Student: Which surface of the target does this nanobody cover?

Tutor: A mostly helical patch, with some loop residues, on a bacterial CHP02436-containing protein. The structures and outcomes here all come from computation, and none is a laboratory measurement.

Student: The target sequence is: MTPPFDICDRAFQFSIRVVKLCSFLHKISGVAREISKQLIRSGTSIGANVEESRAAQSPADFIHKLEIALKEARETRYWLKLIVATAIVPERRLLSLLSEINELMNIIAAIIIKSKQNRTKPF

The starting nanobody is: QLQLVESGGGLVQAGGSLRLSCTASGSPLAQGWFRQGPGKEREFVAYIIVLSGSTYYADSVKGRFTISRDNAKNTLYLQMNSLKSEDTAVYYCAAGDLRDHRLSIVWGKGTRVTVSS

Computed backbone of the complex, before any changes:
């Protein structure tokens, strides 16, 4: 089992779940399909930017990549909340995914804050 | 270097309680507990994000175990209630440590918990 501190793997597993949800949304309605296009882009970009941060050339570059990942996570949560609010999918079916996006946001935010604290000056 | 010291393990009867402690020597990003039972792989138990206080639990321990942290003492706790024989394991304190923009996991030495019938 992957440790919960392995943010790269968690973000990748989240991307898999987003892809599966979007495949389901594609089959429901034209509105659900359009939302799924937005959701799949933002939801998979979280892991892509977390992965890019592992190749960062500086602390500032590392922080920047993670700030992009956090921005994408906020957008992803917005789309998930919209799907629930419009009753396209019942809330109980998305509880696990909503919980995981909040956890990812909390972890990414904590990494960014700690990284800034470890520096002698802003970049 | 971040260092972790666990304590509080021991022998307890099924249905009983134990509290594990883990003192950190630095400023971890997150702390948690993992366990390894006889002939099993190490598995996640619970963790807490230090700055936010957010807690997370494995399904197998939800409602029975409570993770908490005393920030003034830099000490992580695991309150284990309603213990079962399947909770028998070596319990490891773990911390997420961020050094030179790399996140790594630091492990304690472990403390043994034995739950008897």
């Amino acid at each position: 089992m992957t440790p919960p501190f392995d943010i790269c793997d968690r973000a990748f597993q989240f991307s898999i779940r987003v892809v599966k949800l979007c495949s389901f949304l594609h089959k429901i309605s034209g509105v659900a399909r359009e939302i799924s296009k937005q959701l799949i882009r933002s939801g998979t970009s979280i892991g892509a930017n977390v992965e890019e941060s592992r190749a960062a050339q500086s602390p500032a570059d590392f922080i920047h990549k993670l700030e992009i990942a956090l921005k994408e996570a906020r957008e992803t949560r917005y789309w998930l909340k919209l799907i629930v609010a419009t009753a396209i999918v019942p809330e109980r079916r998305l509880l696990s995914l909503l919980s995981e996006i909040n956890e990812l946001m909390n972890i990414i935010a904590a990494i960014i804050i700690k990284s800034k604290q470890n520096r002698t000056k802003p970049f | 270097q971040l260092q972790l010291v666990e304590s509080g393990g021991g022998l307890v009867q099924a249905g009983g309680s134990l509290r594990l402690s883990c003192t950190a020597s630095g400023s971890p990003l997150a702390q948690g507990w993992f366990r390894q039972g006889p002939g099993k792989e190490r598995e996640f138990v619970a963790y807490i994000i230090v700055l936010s206080g957010s807690t997370y639990y494995a399904d197998s321990v939800k409602g029975r175990f409570t993770i908490s942290r005393d920030n003034a003492k830099n000490t992580l706790y695991l309150q284990m209630n309603s213990l079962k024989s399947e909770d028998t394991a070596v319990y490891y304190c773990a911390a997420g440590d961020l050094r030179d923009h790399r996140l790594s996991i630091v492990w304690g030495k472990g403390t043994r918990v034995t739950v008897s019938s």

Tutor: Numbering runs sequentially along each chain, without an antibody scheme. Mutations are always in the binder, and each candidate is built on the current lead and compared with it.

Student: Leu98Trp would impair recognition of the target. True?

Tutor: True, predicted recognition is impaired. Neither this candidate nor the start has a reliable placement on the target, so contacts cannot say why.

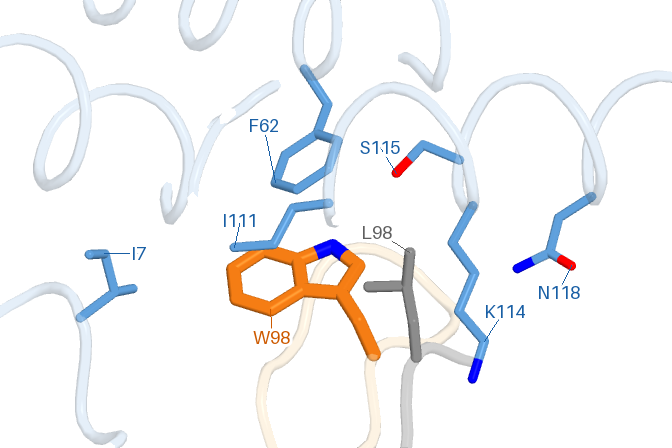
Leu98Trp is shown with target Phe62, Lys114 and Ser115, with the old side chain gray, the new one orange and target residues blue. In every panel, a dashed line is a polar contact in that particular model; the description keeps to bonds found in a majority of the models.

Student: Is Ala30Trp/Tyr47Lys/Ala95Leu a better binder than the current lead?

Tutor: No, it is predicted to be poorer. It adds bulk and a positive charge, but with both placements uncertain, the cause stays open.

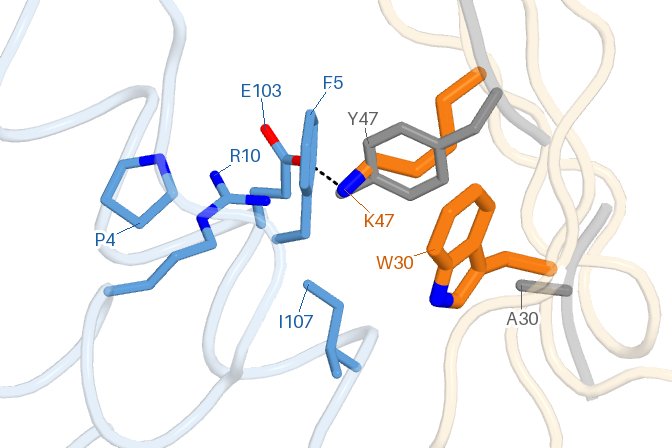
Tyr47Lys and Ala30Trp are shown with target Pro4, Phe5, Arg10 and Glu103.

Student: Does Leu51Ile improve recognition?

Tutor: No, predicted recognition worsens. Isoleucine keeps leucine's size and branches closer to the backbone, and the binder still has no dependable pose.

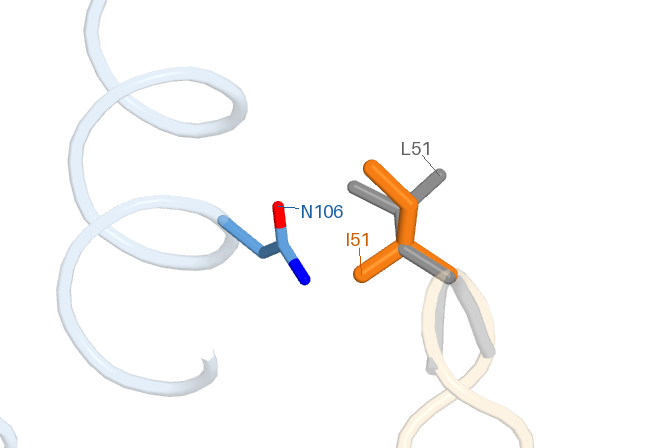
Leu51Ile is shown with target Asn106, the old binder overlaid on the new pose.

Student: Give me a call on Ser27Trp/Ile49Phe/His101Leu: keep, cut or indifferent?

Tutor: Cut; predicted binding worsens. The new aromatic rings and leucine bring no settled interface, so there are no contacts to interpret.

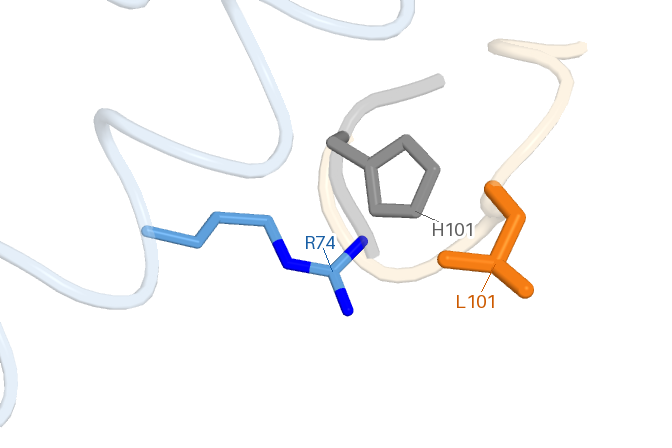
His101Leu is shown with target Arg74, the old binder overlaid on the new pose.

Student: Does Leu51Val push affinity up or down?

Tutor: Far up, by prediction, and this becomes the current lead. The binder now takes a well-defined pose, with Val51 against target Asn106 and Ala110. Since neither leucine nor isoleucine achieves that, the smaller side chain probably fits better beside this helix.

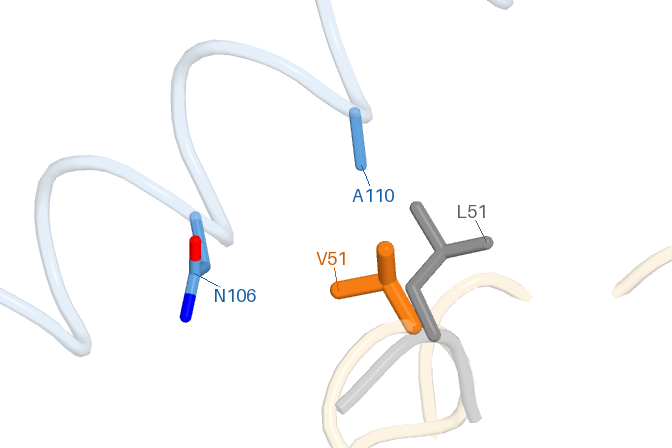
Leu51Val is shown with target Asn106 and Ala110, the old binder overlaid on the new pose.

Student: Leu29Arg/Asp97Ser/His101Gln would impair recognition. True?

Tutor: True, predicted recognition suffers badly, and the pose becomes uncertain. In the lead, Leu29 rests on target Ala110, Ile111 and Lys114, and Asp97 forms a salt bridge with that lysine. Binder His101 hydrogen-bonds to the backbone of target Ala56. Removing a negative charge while adding a positive one near the lysine may hurt, though no mutation is isolated.

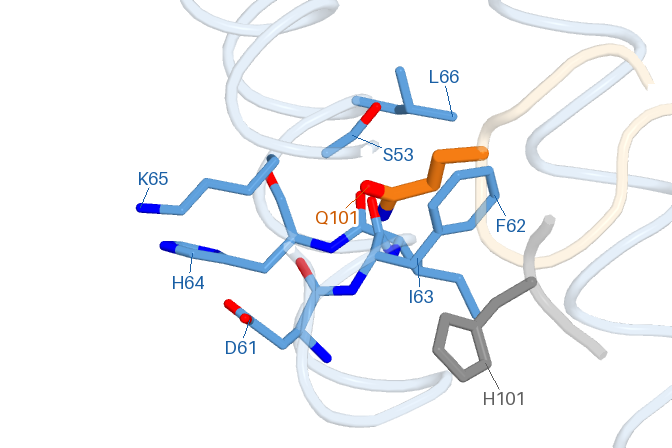
His101Gln is overlaid on the earlier pose, with target Ser53, Asp61 and Phe62.

Student: Does Ser27Asp/Leu29Trp/Leu98Phe make a better binder than the current lead?

Tutor: No, a poorer one is predicted. Asp27 adds a salt bridge to target Lys114, and Trp29 reaches target Phe5 and Ile107. However, Phe98 loses leucine's contact with that lysine, and binder Val51 shifts from target Asn106 and Ala110 to Ile113. The larger rings may nudge the binder out of its better fit.

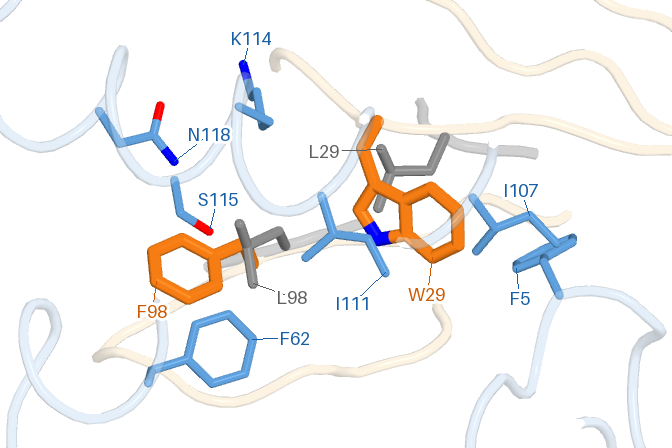
Leu29Trp and Leu98Phe are shown with target Phe5, Phe62, Ile111 and Lys114.

Student: Does Leu29Val/Tyr56Ala/Leu103Asn confer improved recognition?

Tutor: No, computed recognition worsens greatly, leaving no reliable pose. The lead's Tyr56 hydrogen-bonds to target Arg10, while its Leu29 and Leu103 both touch target Ile111. Losing the tyrosine or putting a polar amide beside that isoleucine could be costly.

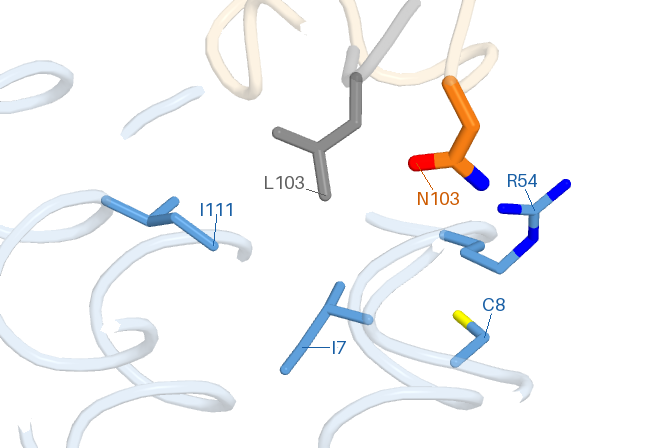
Leu103Asn is overlaid on the earlier pose, with target Ile7, Arg54 and Ile111.

Student: Keep, cut or indifferent on Gly96Leu?

Tutor: Cut; predicted binding is far worse. Gly96 only grazes target Phe5, and with leucine the placement becomes uncertain. This lead may not accommodate the extra bulk with its present side chains.

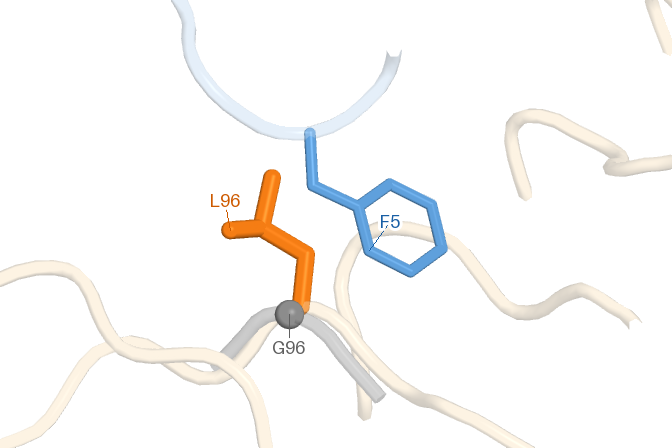
Gly96Leu is shown with target Phe5.

Student: Which way does Ser52Thr move affinity?

Tutor: Neither way, it seems from the prediction, so the lead stays. Ser52 hydrogen-bonds to target Glu103, whereas Thr52 makes no lasting contact. That bond appears dispensable.

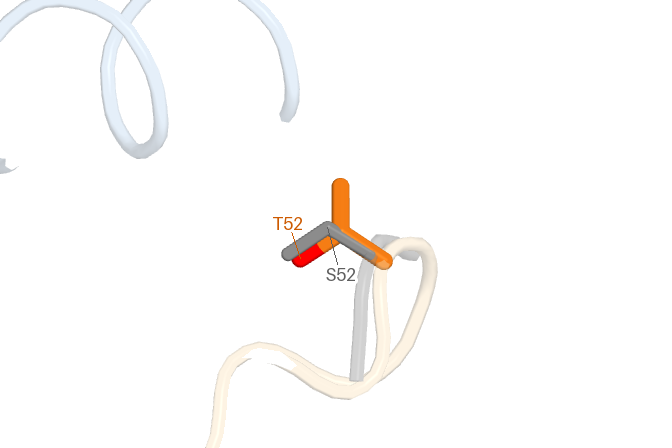
Ser52Thr is shown with the old binder overlaid on the new pose and no target residue close enough to draw.

Student: Tyr56Met/Gly96Arg/Leu103Val would impair recognition. True?

Tutor: True, predicted recognition is severely impaired, and no clear pose remains. Methionine cannot reproduce Tyr56's hydrogen bond to target Arg10, arginine brings charge near target Phe5, and valine has less reach toward target Ile111. Any of these might contribute.

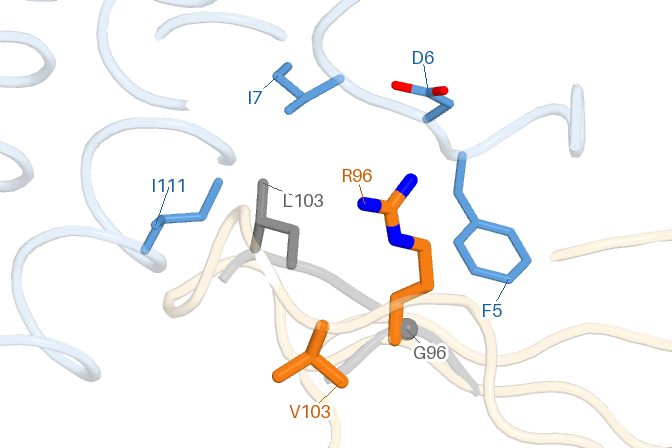
Gly96Arg and Leu103Val are overlaid on the earlier pose, with target Phe5, Asp6, Ile7 and Ile111.

Student: Is Val51Thr/Leu98Gln/His101Val a better binder than the current lead?

Tutor: No, it is predicted to be far poorer, with an unsettled placement. The lead's Leu98 lies against target Phe62, Lys114 and Ser115, and its His101 against target Ala56, Ser58, Pro59 and Phe62. Making binder positions 51 and 98 polar while removing the histidine ring plausibly weakens packing on several fronts.

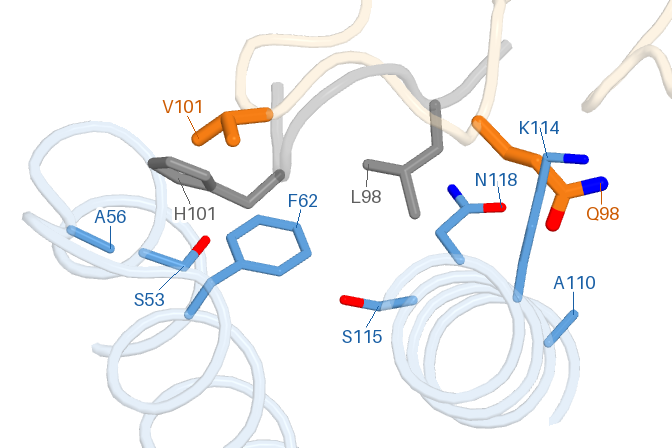
Leu98Gln and His101Val are overlaid on the earlier pose, with target Ala56, Phe62, Lys114 and Ser115.

Student: Does Tyr47Glu improve recognition?

Tutor: No, modelled recognition worsens. Tyr47 covers target Pro4 and Phe5 and hydrogen-bonds to the proline's backbone. Glu47 retains only the packing against the proline, suggesting that a carboxylate is a poor substitute for a ring on this nonpolar patch.

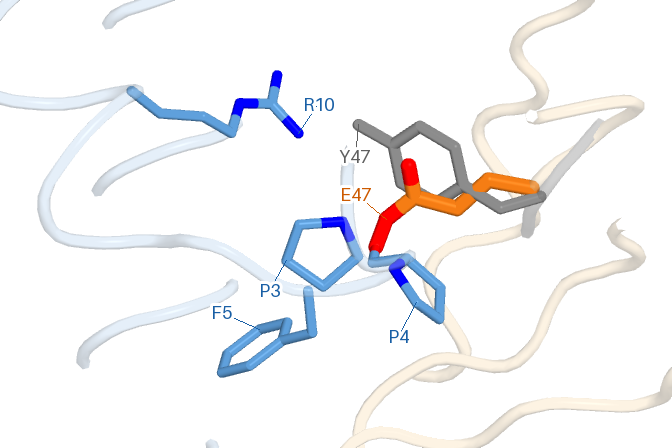
Tyr47Glu is shown with target Pro3, Pro4, Phe5 and Arg10.

Student: What is the call on Gln31Met/Ser54Ile/Gly96Leu: keep, cut or indifferent?

Tutor: Keep; predicted binding improves greatly, making this the current lead. Where glycine only brushed target Phe5, Leu96 nestles against target Phe5, Ile7 and Ile107. Ile54 trades serine's hydrogen bond to target Glu103 for packing on target Asn106, and Met31 just reaches target Phe5.

Student: How does that square with Gly96Leu alone?

Tutor: Its effect seems to depend on context. One or both companion mutations may let the binder settle so that leucine fits, but their contributions cannot be separated here.

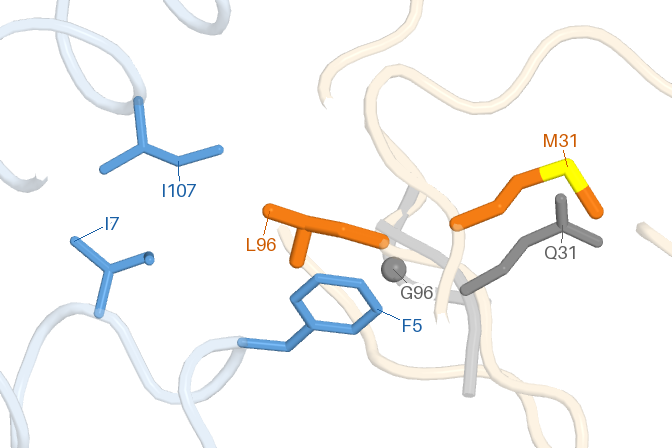
Gly96Leu and Gln31Met are shown with target Phe5, Ile7 and Ile107.

Student: Does Tyr47Gly send affinity up or down?

Tutor: Far down, by prediction. In this lead, Tyr47 sits on target Pro4 and Phe5 and hydrogen-bonds to target Arg10 and Glu103. Glycine keeps none of that, and binder Ile49 and Ile54 also lose touch with target Asn106. The tyrosine looks like an anchor.

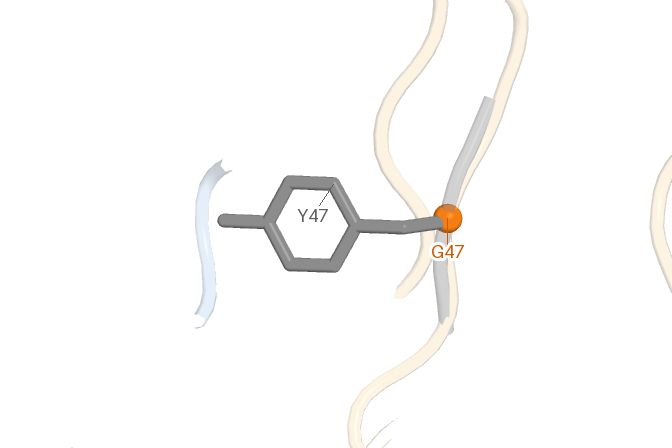
Tyr47Gly is shown with the old binder overlaid on the new pose and no target residue near enough to draw.

Student: Ala30Arg/Gly32Leu/Tyr47Ala would impair recognition. True?

Tutor: True, predicted recognition falls sharply, and the pose is no longer dependable. Binder Ala30 touches target Phe5 and binder Gly32 skims it, so larger residues may crowd that ring. Losing the tyrosine might also be enough by itself.

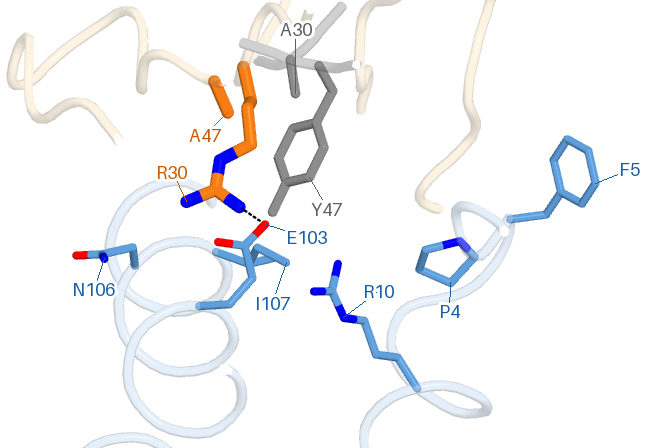
Ala30Arg and Tyr47Ala are shown with target Pro4, Phe5, Arg10 and Glu103.

Student: Does Tyr56Trp/Leu98Ile/Arg102Lys bind better than the current lead?

Tutor: No, it is expected to bind far worse, and its placement is unclear. The lead's Tyr56 hydrogen-bonds to target Asn106, its Leu98 contacts target Phe62, Lys114 and Ser115, and its Arg102 hydrogen-bonds to the backbone of target Arg54. Each swap preserves chemical class, so exact shape probably matters for at least one.

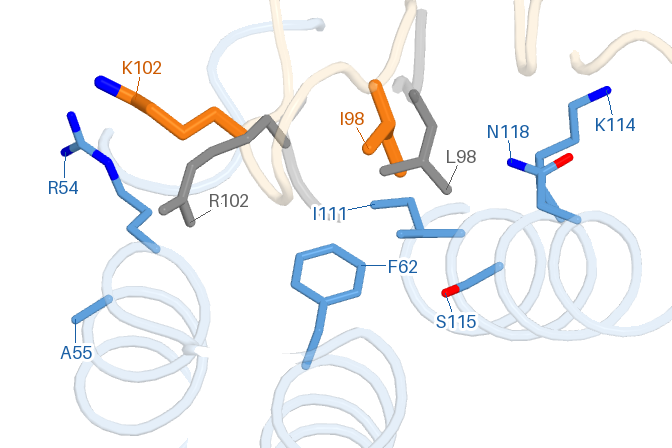
Leu98Ile and Arg102Lys are overlaid on the earlier pose, with target Arg54, Phe62 and Lys114.

Student: Does Leu98Met confer better recognition?

Tutor: No, predicted recognition worsens. Methionine meets target Phe62, Lys114 and Ser115 just as leucine does, so its own contacts do not explain the drop. Elsewhere, binder His101 loses packing on target Ala56 and Ser58, and binder Phe34 on target Phe5, which may reflect a small shift.

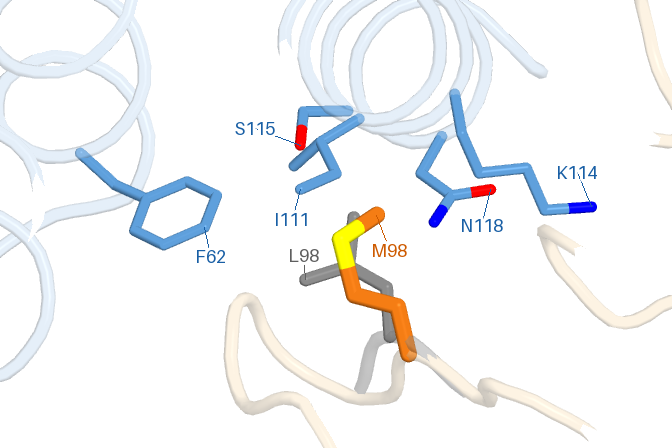
Leu98Met is shown with target Phe62, Lys114 and Ser115.

Student: Keep, cut or indifferent on Leu29Val/Met31Gln/Ile49Leu?

Tutor: Keep; predicted binding improves, and this becomes the current lead. Val29 retains contact with target Ile111 and Lys114, and Leu49 with target Asn106 and Ile107. Both now also reach target Ala110, which binder Val51 leaves, so the gain may come from a closer fit along this helix. Gln31 grazes target Phe5 as methionine did, suggesting that binder Leu96 does not need Met31 here.

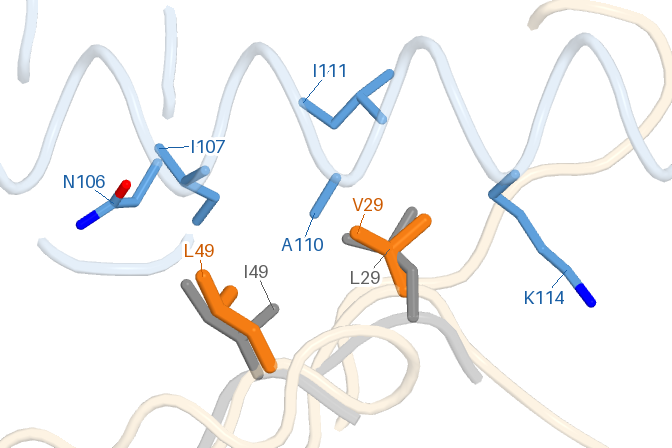
Leu29Val and Ile49Leu are shown with target Asn106, Ile107, Ala110, Ile111 and Lys114.

Student: Which design ranks best overall?

Tutor: That one, with predicted binding far better than the start's. It carries Leu29Val/Ile49Leu/Leu51Val/Ser54Ile/Gly96Leu, and its sequence is: QLQLVESGGGLVQAGGSLRLSCTASGSPVAQGWFRQGPGKEREFVAYILVVSGITYYADSVKGRFTISRDNAKNTLYLQMNSLKSEDTAVYYCAALDLRDHRLSIVWGKGTRVTVSS

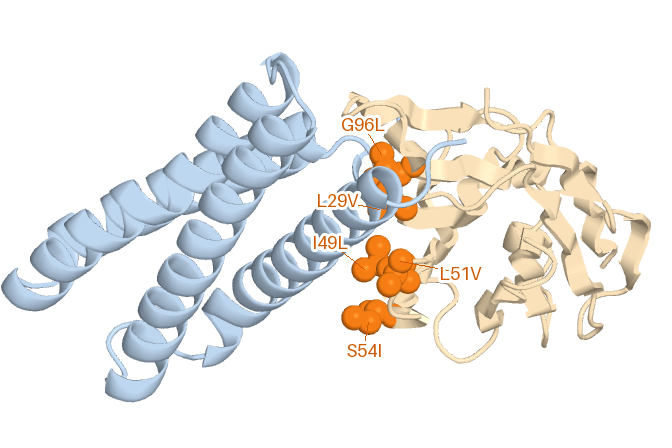
The whole final complex is shown with the target pale blue, the binder pale orange and side chains that differ from the start as orange spheres.

Student: So what does this target want from a binder?

Tutor: The predictions favor closely fitted nonpolar packing, supported by hydrogen bonds. Around target Pro4 and Phe5, they favor binder Tyr47, whose ring packs there while its hydroxyl reaches target Arg10 and Glu103. Binder Leu96 also suits this patch, though it succeeds only in designs that also carry Ile54.

Along the target helix from Asn106 to Lys114, they favor the binder's aliphatic Val29, Leu49, Val51 and Ile54, with the clearest evidence for the small valine at 51. Around target Phe62, they favor keeping binder Leu98, where even methionine falls short. Binder His101 and Leu103 pack there too, and binder Tyr56 hydrogen-bonds to target Asn106, although these are changed only in combinations.

The things to avoid in the binder are losing the ring at 47, enlarging 51 or 98 and, less certainly, putting charged or polar groups at the nonpolar contacts. An added salt bridge or a conservative swap does not ensure better predicted binding.